# Recognition of a MarR-family regulator by a minibinder

The target was a transcriptional regulator of the MarR family from Bacillota, with this sequence: MFRTFSYACTVLYRRFSHYTSGRLNQWGLSFGTLFFVIYVGKHPGCTQSELTAALHLDWGHSQRTVLKLVESGFLHREKDGRAYRLTLSEKGQQAFAASHQVFFDWDEQALANLTPDERTQLVNLLYKALGRGPRPGPL

The starting design was a 73-residue minibinder: DEEEEVERLFAALARLYSEEEVRRLRDAFRARGYSPRRTAYTLEGLLIMSRSPGMTPAERRRLIEIFRGQISN

In silico complex, binder last:
């Protein structure tokens, strides 16, 4: 195993993705589709264009995923002039609320070998590296 | 600090929800022992969604119950 930041990030991302997908299987969500639900929950009434740009996605993939989530009952899509605006359905709201537990449960598991002070230092250093101050949560 | 942020978020929710609804939510967090940071993250999500354009009072009451249920689950 390379002892670089980039390899550590890759391993942690893969483990987090696996864990998240397992926890969300009961909802019919995967790691990728979860972030559509999270973004819409944090930006009620956002457009499909805003969502696509924020998630740095291919437009076609984004549109297919939004339509799938509407059909699966997670999102409402409503035309507002020339744009479609997105909100969470009740099922989407439940998935959004559950996702808050998944992230913190993962952090407890993934960082179990660190002391509380080490966890605080690690998170602070990661956000410093991202060019941001400390913030709770993934988004 | 994080505890001050939690109280600020509860105060903001109290403008949208009854005293009983907020109290039941506080009780759920206390029973689960959520850290202040986890509590603030959860409250922020609820608050943002509670302010969704066009959300009715009945829909807000349903929303806070959804969050409380997930905390208690």
């Amino acid at each position: 195993m390379f002892r670089t930041f980039s390899y550590a990030c890759t391993v942690l991302y893969r483990r987090f993705s696996h864990y998240t997908s397992g926890r969300l299987n009961q909802w019919g969500l995967s790691f990728g589709t979860l972030f559509f639900v999270i973004y819409v929950g944090k930006h009620p009434g956002c457009t499909q264009s805003e969502l696509t740009a924020a998630l740095h996605l291919d437009w076609g993939h984004s549109q297919r995923t939004v339509l799938k989530l509407v059909e699966s009952g997670f999102l409402h899509r409503e035309k507002d002039g020339r744009a479609y605006r997105l909100t969470l359905s009740e099922k989407g709201q439940q998935a959004f609320a559950a996702s808050h537990q998944v992230f913190f449960d993962w952090d407890e598991q993934a960082l179990a070998n660190l002391t509380p002070d080490e966890r605080t230092q690690l998170v602070n250093l990661l956000y410093k590296a991202l060019g941001r101050g400390p913030r709770p949560g993934p988004l | 600090d994080e505890e001050e942020e939690v109280e600020r978020l509860f105060a903001a929710l109290a403008r949208l929800y009854s005293e009983e609804e907020v109290r039941r939510l506080r009780d759920a967090f206390r029973a689960r022992g959520y850290s202040p940071r986890r509590t603030a993250y959860t409250l922020e999500g609820l608050l943002i969604m509670s302010r969704s354009p066009g959300m009715t009072p009945a829909e807000r009451r349903r929303l806070i119950e959804i969050f409380r249920g997930q905390i208690s689950n």

The site was largely helical, spanning target residues Gly41 to Pro44 and Leu88 to Asp105, with a loop near the C-terminus alongside. The binder engaged it mainly through helices 3 and 4. All structures and binding effects here were computed and would need experimental confirmation. Each trial mutated the best design so far, called the reference.

## Trial 1: T42L

Relative to the reference, T42L was predicted to weaken the interaction. Binder Thr42, in helix 3, only grazed target His100, whereas leucine rested against both His100 and Gln101. However, binder Arg38 lost its hydrogen bond to the target's Gln101 backbone, and binder Tyr41 left target Gly137. Leucine's shape may have suited this spot poorly, and it was dropped.

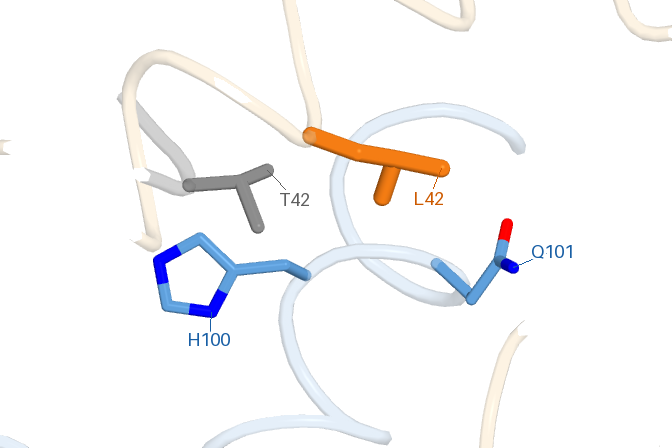
T42L beside target His100 and Gln101, with the old side chain gray, the new one orange and target residues blue. Each close-up shows one of several predicted models, with close polar atoms joined by dashes; only those that persist from model to model count as bonds in the text.

## Trial 2: E59Q

E59Q had no appreciable effect on predicted affinity. Neither glutamate nor glutamine at this helix 4 position made lasting contact with the target, which probably made the charge dispensable. The reference stayed unchanged.

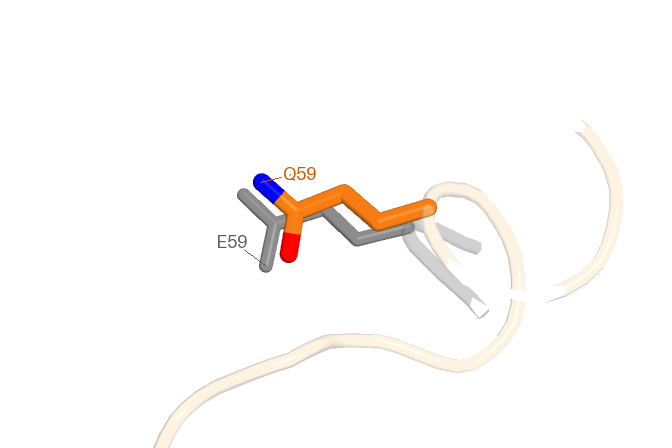
E59Q, with no target residue near enough to be drawn.

## Trial 3: F67M and Q70T

With F67M and Q70T, binding was expected to be compromised. In helix 4, binder Phe67 had covered target Phe96 and Ala97, while binder Gln70 met target Ala97 and Ala98 and formed a backbone hydrogen bond to Gln101. The replacements retained only Ala97. Thinner packing plausibly explained the loss, and the pair was discarded.

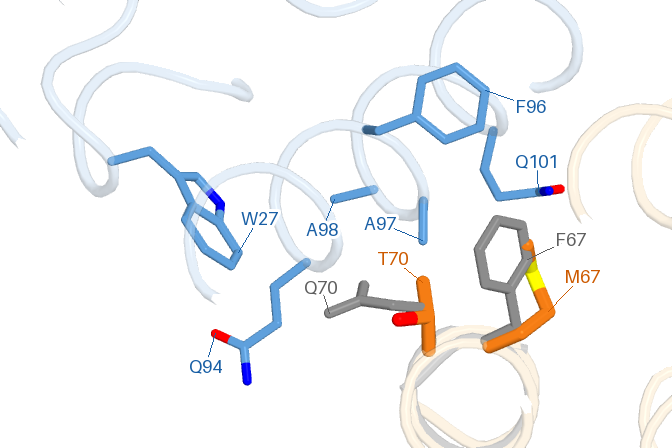
F67M and Q70T near target Phe96, Ala97, Ala98 and Gln101.

## Trial 4: T42M

T42M appeared inconsequential for predicted binding and was not kept. Like leucine, methionine reached target His100 and Gln101, and binder Arg38 again lost its hydrogen bond. That loss alone therefore could not explain trial 1; perhaps the flexible, unbranched methionine was easier to accommodate.

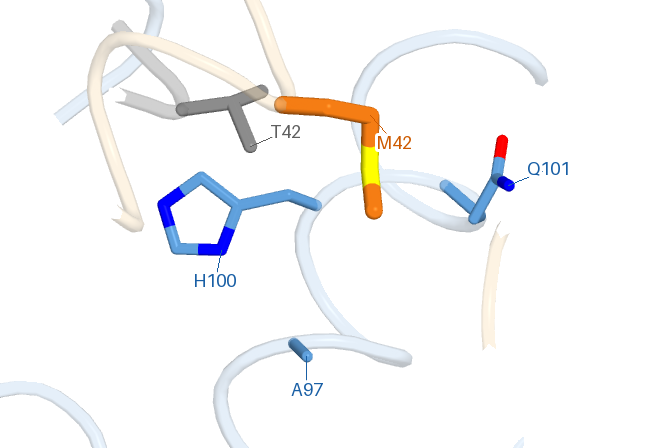
T42M beside target Ala97, His100 and Gln101.

## Trial 5: Y41I and E44L

The Y41I and E44L variant was expected to bind far less tightly than the reference. In helix 3, binder Tyr41 had lain against target His100, Phe104 and the Pro136 to Pro138 loop, while binder Glu44 had no steady partner. The variant could not be placed reliably on the target, leaving the cause unresolved, and was rejected.

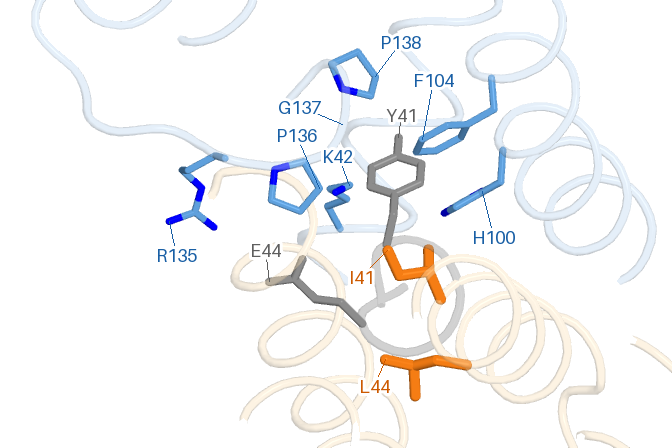
Y41I and E44L, overlaid on the earlier design's pose, near target His100, Phe104 and Pro136.

## Trial 6: R37L and Y41M

In modelled binding, the R37L and Y41M variant was essentially unchanged. In helix 3, binder Arg37 had touched target Pro136, whereas leucine merely brushed Phe104. Binder Met41 preserved the tyrosine's contacts with target Phe104 and Pro136, suggesting that a long nonpolar chain could partly replace the ring. Neither mutation was kept.

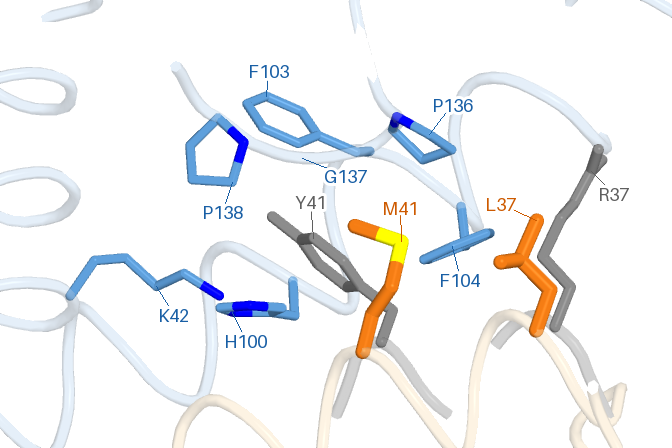
R37L and Y41M near target His100, Phe104 and Pro136.

## Trial 7: T42R and M49Q

Relative to the reference, T42R with M49Q made the predicted interaction much weaker. Binder Thr42 had sat at the edge of target His100, and binder Met49, also in helix 3, had nestled among target Gly41, Leu88, Gln93 and Phe96. No dependable bound arrangement emerged, so neither mutation could be singled out. The reference stood.

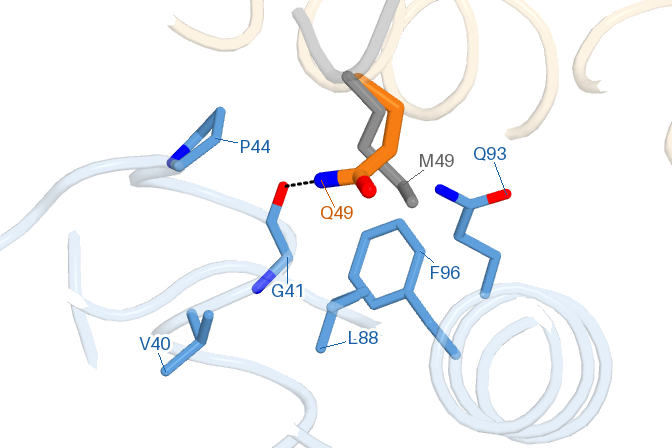
M49Q among target Gly41, Leu88, Gln93 and Phe96.

## Trial 8: I48T and R62F

The computed effect of I48T and R62F on affinity was severely detrimental. Binder Ile48, in helix 3, had leaned on target Lys42 and Pro44, and binder Arg62, in helix 4, had formed a salt bridge with target Glu90. Losing nonpolar bulk or charge pairing could have mattered, but the variant's placement was too uncertain to tell. It was discarded.

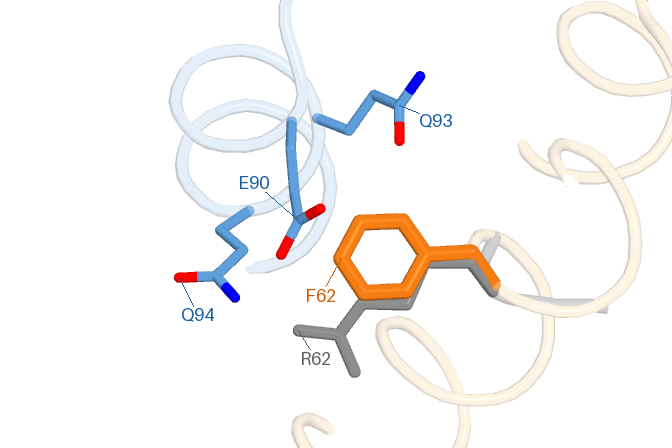
R62F, overlaid on the earlier design's pose, near target Glu90, Gln93 and Gln94.

## Trial 9: R37Y and S52M

With R37Y and S52M, binding was predicted to suffer. Binder position 37 exchanged target Pro136 for Phe104, and the binder's loop position 52 added target Thr87 to its Pro44 contact. Meanwhile binder Met49 lost target Gly41, and binder Ile66 lost target Glu90 and Gln93. These losses may have outweighed the local gain, and the pair was dropped.

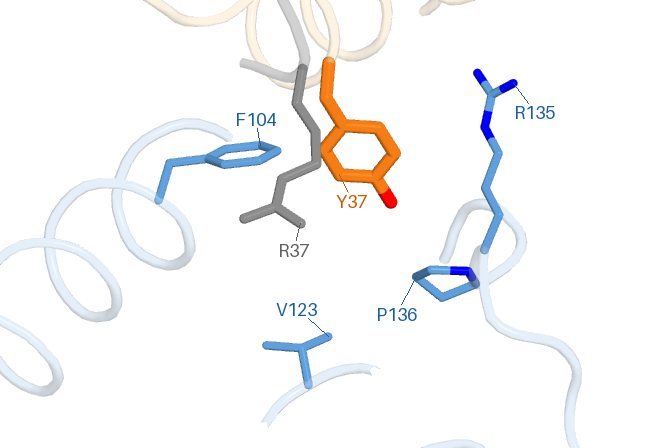
R37Y near target Phe104, Arg135 and Pro136.

## Trial 10: G45S and Q70S

Together, G45S and Q70S appeared beneficial to predicted binding. Binder Gly45, in helix 3, had scarcely reached the target; serine hydrogen-bonded to target Lys42 and lay against Phe96. Binder Ser70 gave up the glutamine's contacts with target Ala98 and Gln101 but bonded to the Ala97 backbone. Small hydroxyl side chains seemed to suit these close approaches, although their contributions were not separated. This variant became the reference.

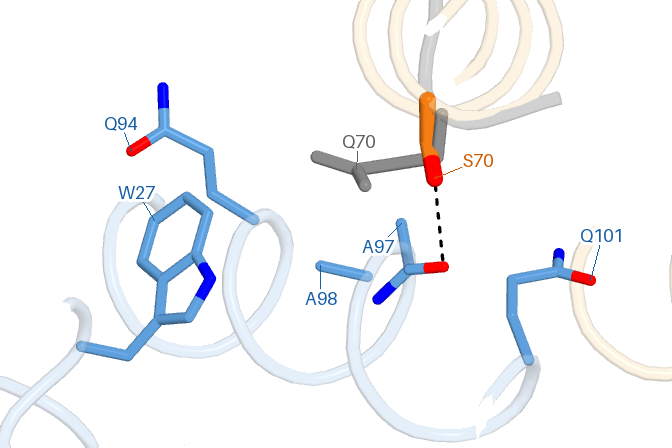
Q70S beside target Ala97, Ala98 and Gln101.

## Trial 11: Y34H and S70F

The Y34H and S70F variant was expected to bind about as well as the reference. At binder loop position 34, histidine lost the tyrosine's hydrogen bond to target Gln101. Binder Phe70 traded the serine's hydrogen bond for broad contact with target Trp27, Gln94, Ala97 and Ala98, plus a backbone bond to Gln101. Gains and losses may have cancelled, and neither mutation was retained.

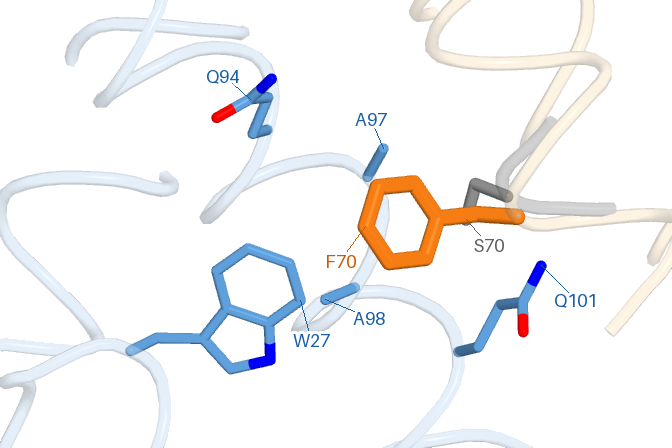
S70F near target Trp27, Gln94, Ala97 and Ala98.

## Trial 12: M49Q and I66A

In modelled binding, the M49Q and I66A variant was improved. Binder Gln49 stayed against target Phe96 and added hydrogen bonds to Gln93 and the Gly41 backbone, where methionine had only packed. Shortening binder Ile66, in helix 4, largely withdrew it from target Gln93 and Gln94. Binder Arg38 also switched its hydrogen bond from target Gln101 to His100.

The amide plausibly suited this partly polar pocket, though its effect was not isolated. The contrast with trial 7 suggested that M49Q's accompanying residues mattered. Both mutations were carried forward.

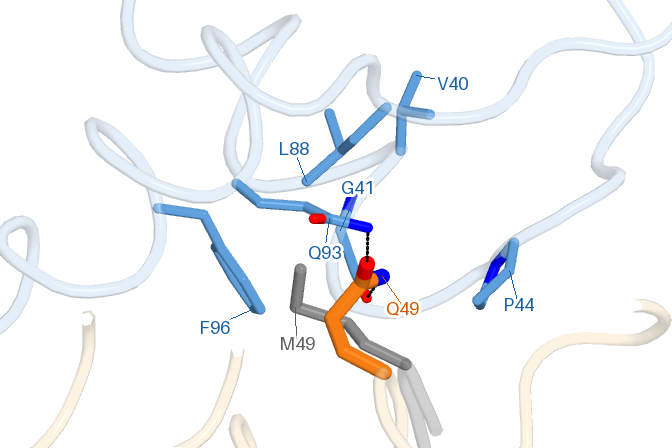
M49Q beside target Gly41, Leu88, Gln93 and Phe96.

## Trial 13: T42I

Relative to the reference, T42I made the predicted interaction stronger. Isoleucine settled against target His100, which threonine had only grazed, and binder Gln49 gained contact with target Leu88. Unlike leucine and methionine, isoleucine preserved threonine's β-branching and did not extend to target Gln101. That shape may have fitted better, although the earlier mutations were made in a different background. T42I joined the reference.

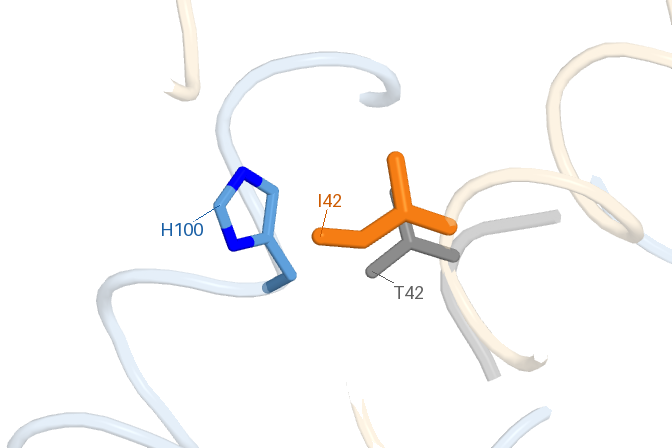
T42I beside target His100.

## Trial 14: R38K

The expected effect of R38K on affinity was strongly detrimental. At this helix 3 position, lysine preserved the salt bridge to target Asp105 and the contact with Phe104, but touched His100 without hydrogen-bonding to it. Binder Arg62 also lost its packing against target Glu90. Charge alone seemed insufficient, perhaps because arginine's flat guanidinium group could engage several partners at once. Arginine was retained.

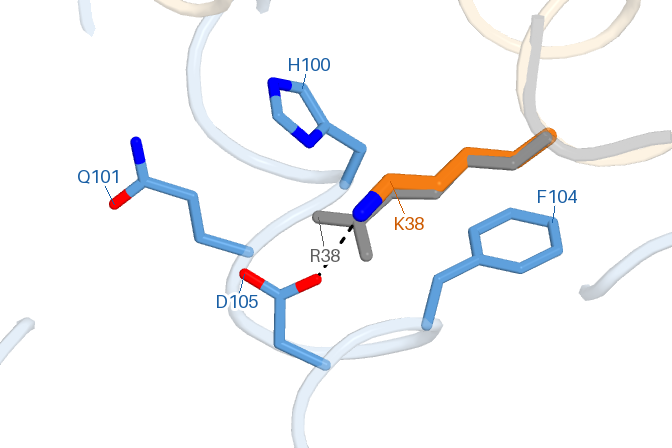
R38K near target His100, Phe104 and Asp105.

## Trial 15: S45G and Q49A

With S45G and Q49A, binding was predicted to be badly compromised. Trimming these helix 3 side chains removed the hydrogen bonds to target Lys42 and the Gly41 backbone, ended contact with Leu88 and left Phe96 only lightly touched. The pair had probably anchored this part of the helix, and the reference kept both.

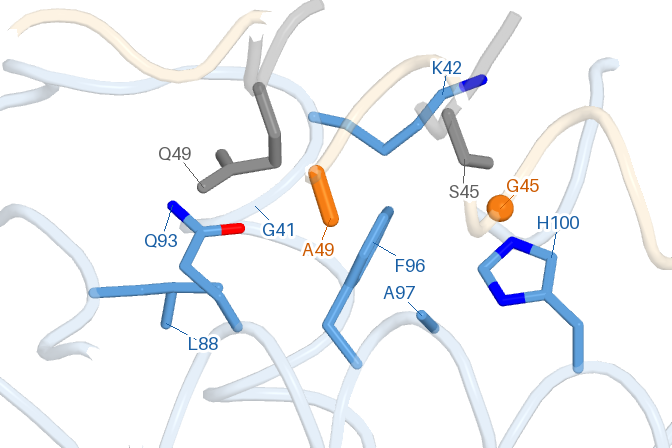
S45G and Q49A near target Gly41, Lys42, Leu88 and Phe96.

## Trial 16: S45G and S70F

S45G with S70F appeared highly detrimental to computed binding. Glycine again forfeited the bond to target Lys42. Binder Phe70 covered target Gln94, Ala97 and Ala98, but lost the hydrogen bonds that Ser70 by then made to target Ala97, His100 and Gln101. S45G was shared with trial 15, and S70F had been tolerated in trial 11, which pointed toward binder Ser45 without isolating it. The variant was rejected.

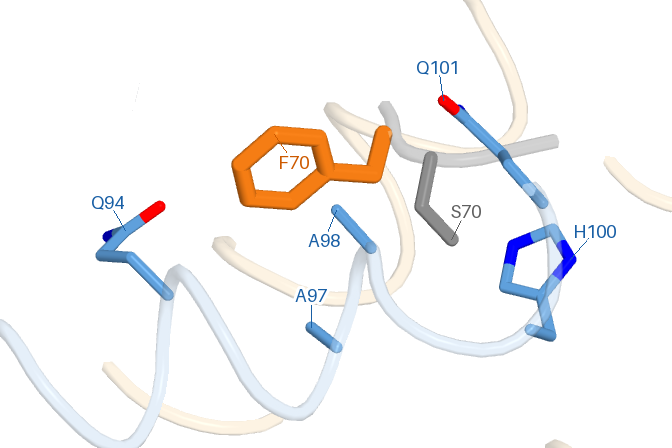
S70F beside target Gln94, Ala97, Ala98, His100 and Gln101.

## The resulting interface

The best design came from trial 13 and carried T42I, G45S, M49Q, I66A and Q70S. It was predicted to bind far better than the starting design, through a confidently modelled interface.

Its sequence was: DEEEEVERLFAALARLYSEEEVRRLRDAFRARGYSPRRTAYILESLLIQSRSPGMTPAERRRLIEAFRGSISN

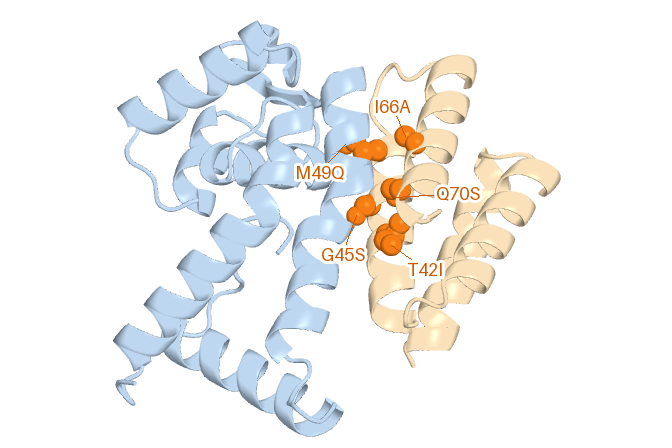
The final complex, with the target pale blue, the binder pale orange and side chains that differ from the start as orange spheres.

## What the predictions favored

Around target His100, Phe104 and Asp105, the predictions favored arginine at binder position 38 and a β-branched nonpolar residue, isoleucine, at 42. Both preferences rested on single mutations. Binder Tyr41 supplied broad packing nearby, although methionine was tolerated alongside R37L.

Paired mutations suggested that the remaining surface rewarded well-placed hydrogen bonds: binder Ser45 to target Lys42, binder Gln49 to the target's Gly41 backbone, and binder Ser70 to its Ala97 backbone. Binder Ile48 and Phe67 provided nonpolar contact, binder Arg62 paired with target Glu90, and alanine sufficed at binder position 66.

Within the binder, the predictions disfavored lysine at 38, leucine at 42 and combinations that removed Ser45. Combinations that introduced Ile41 or Arg42, or replaced Ile48, Arg62 or Phe67, also fared poorly, as did R37Y with S52M. Extra contact was no assurance of better predicted binding when existing interactions were lost along the way.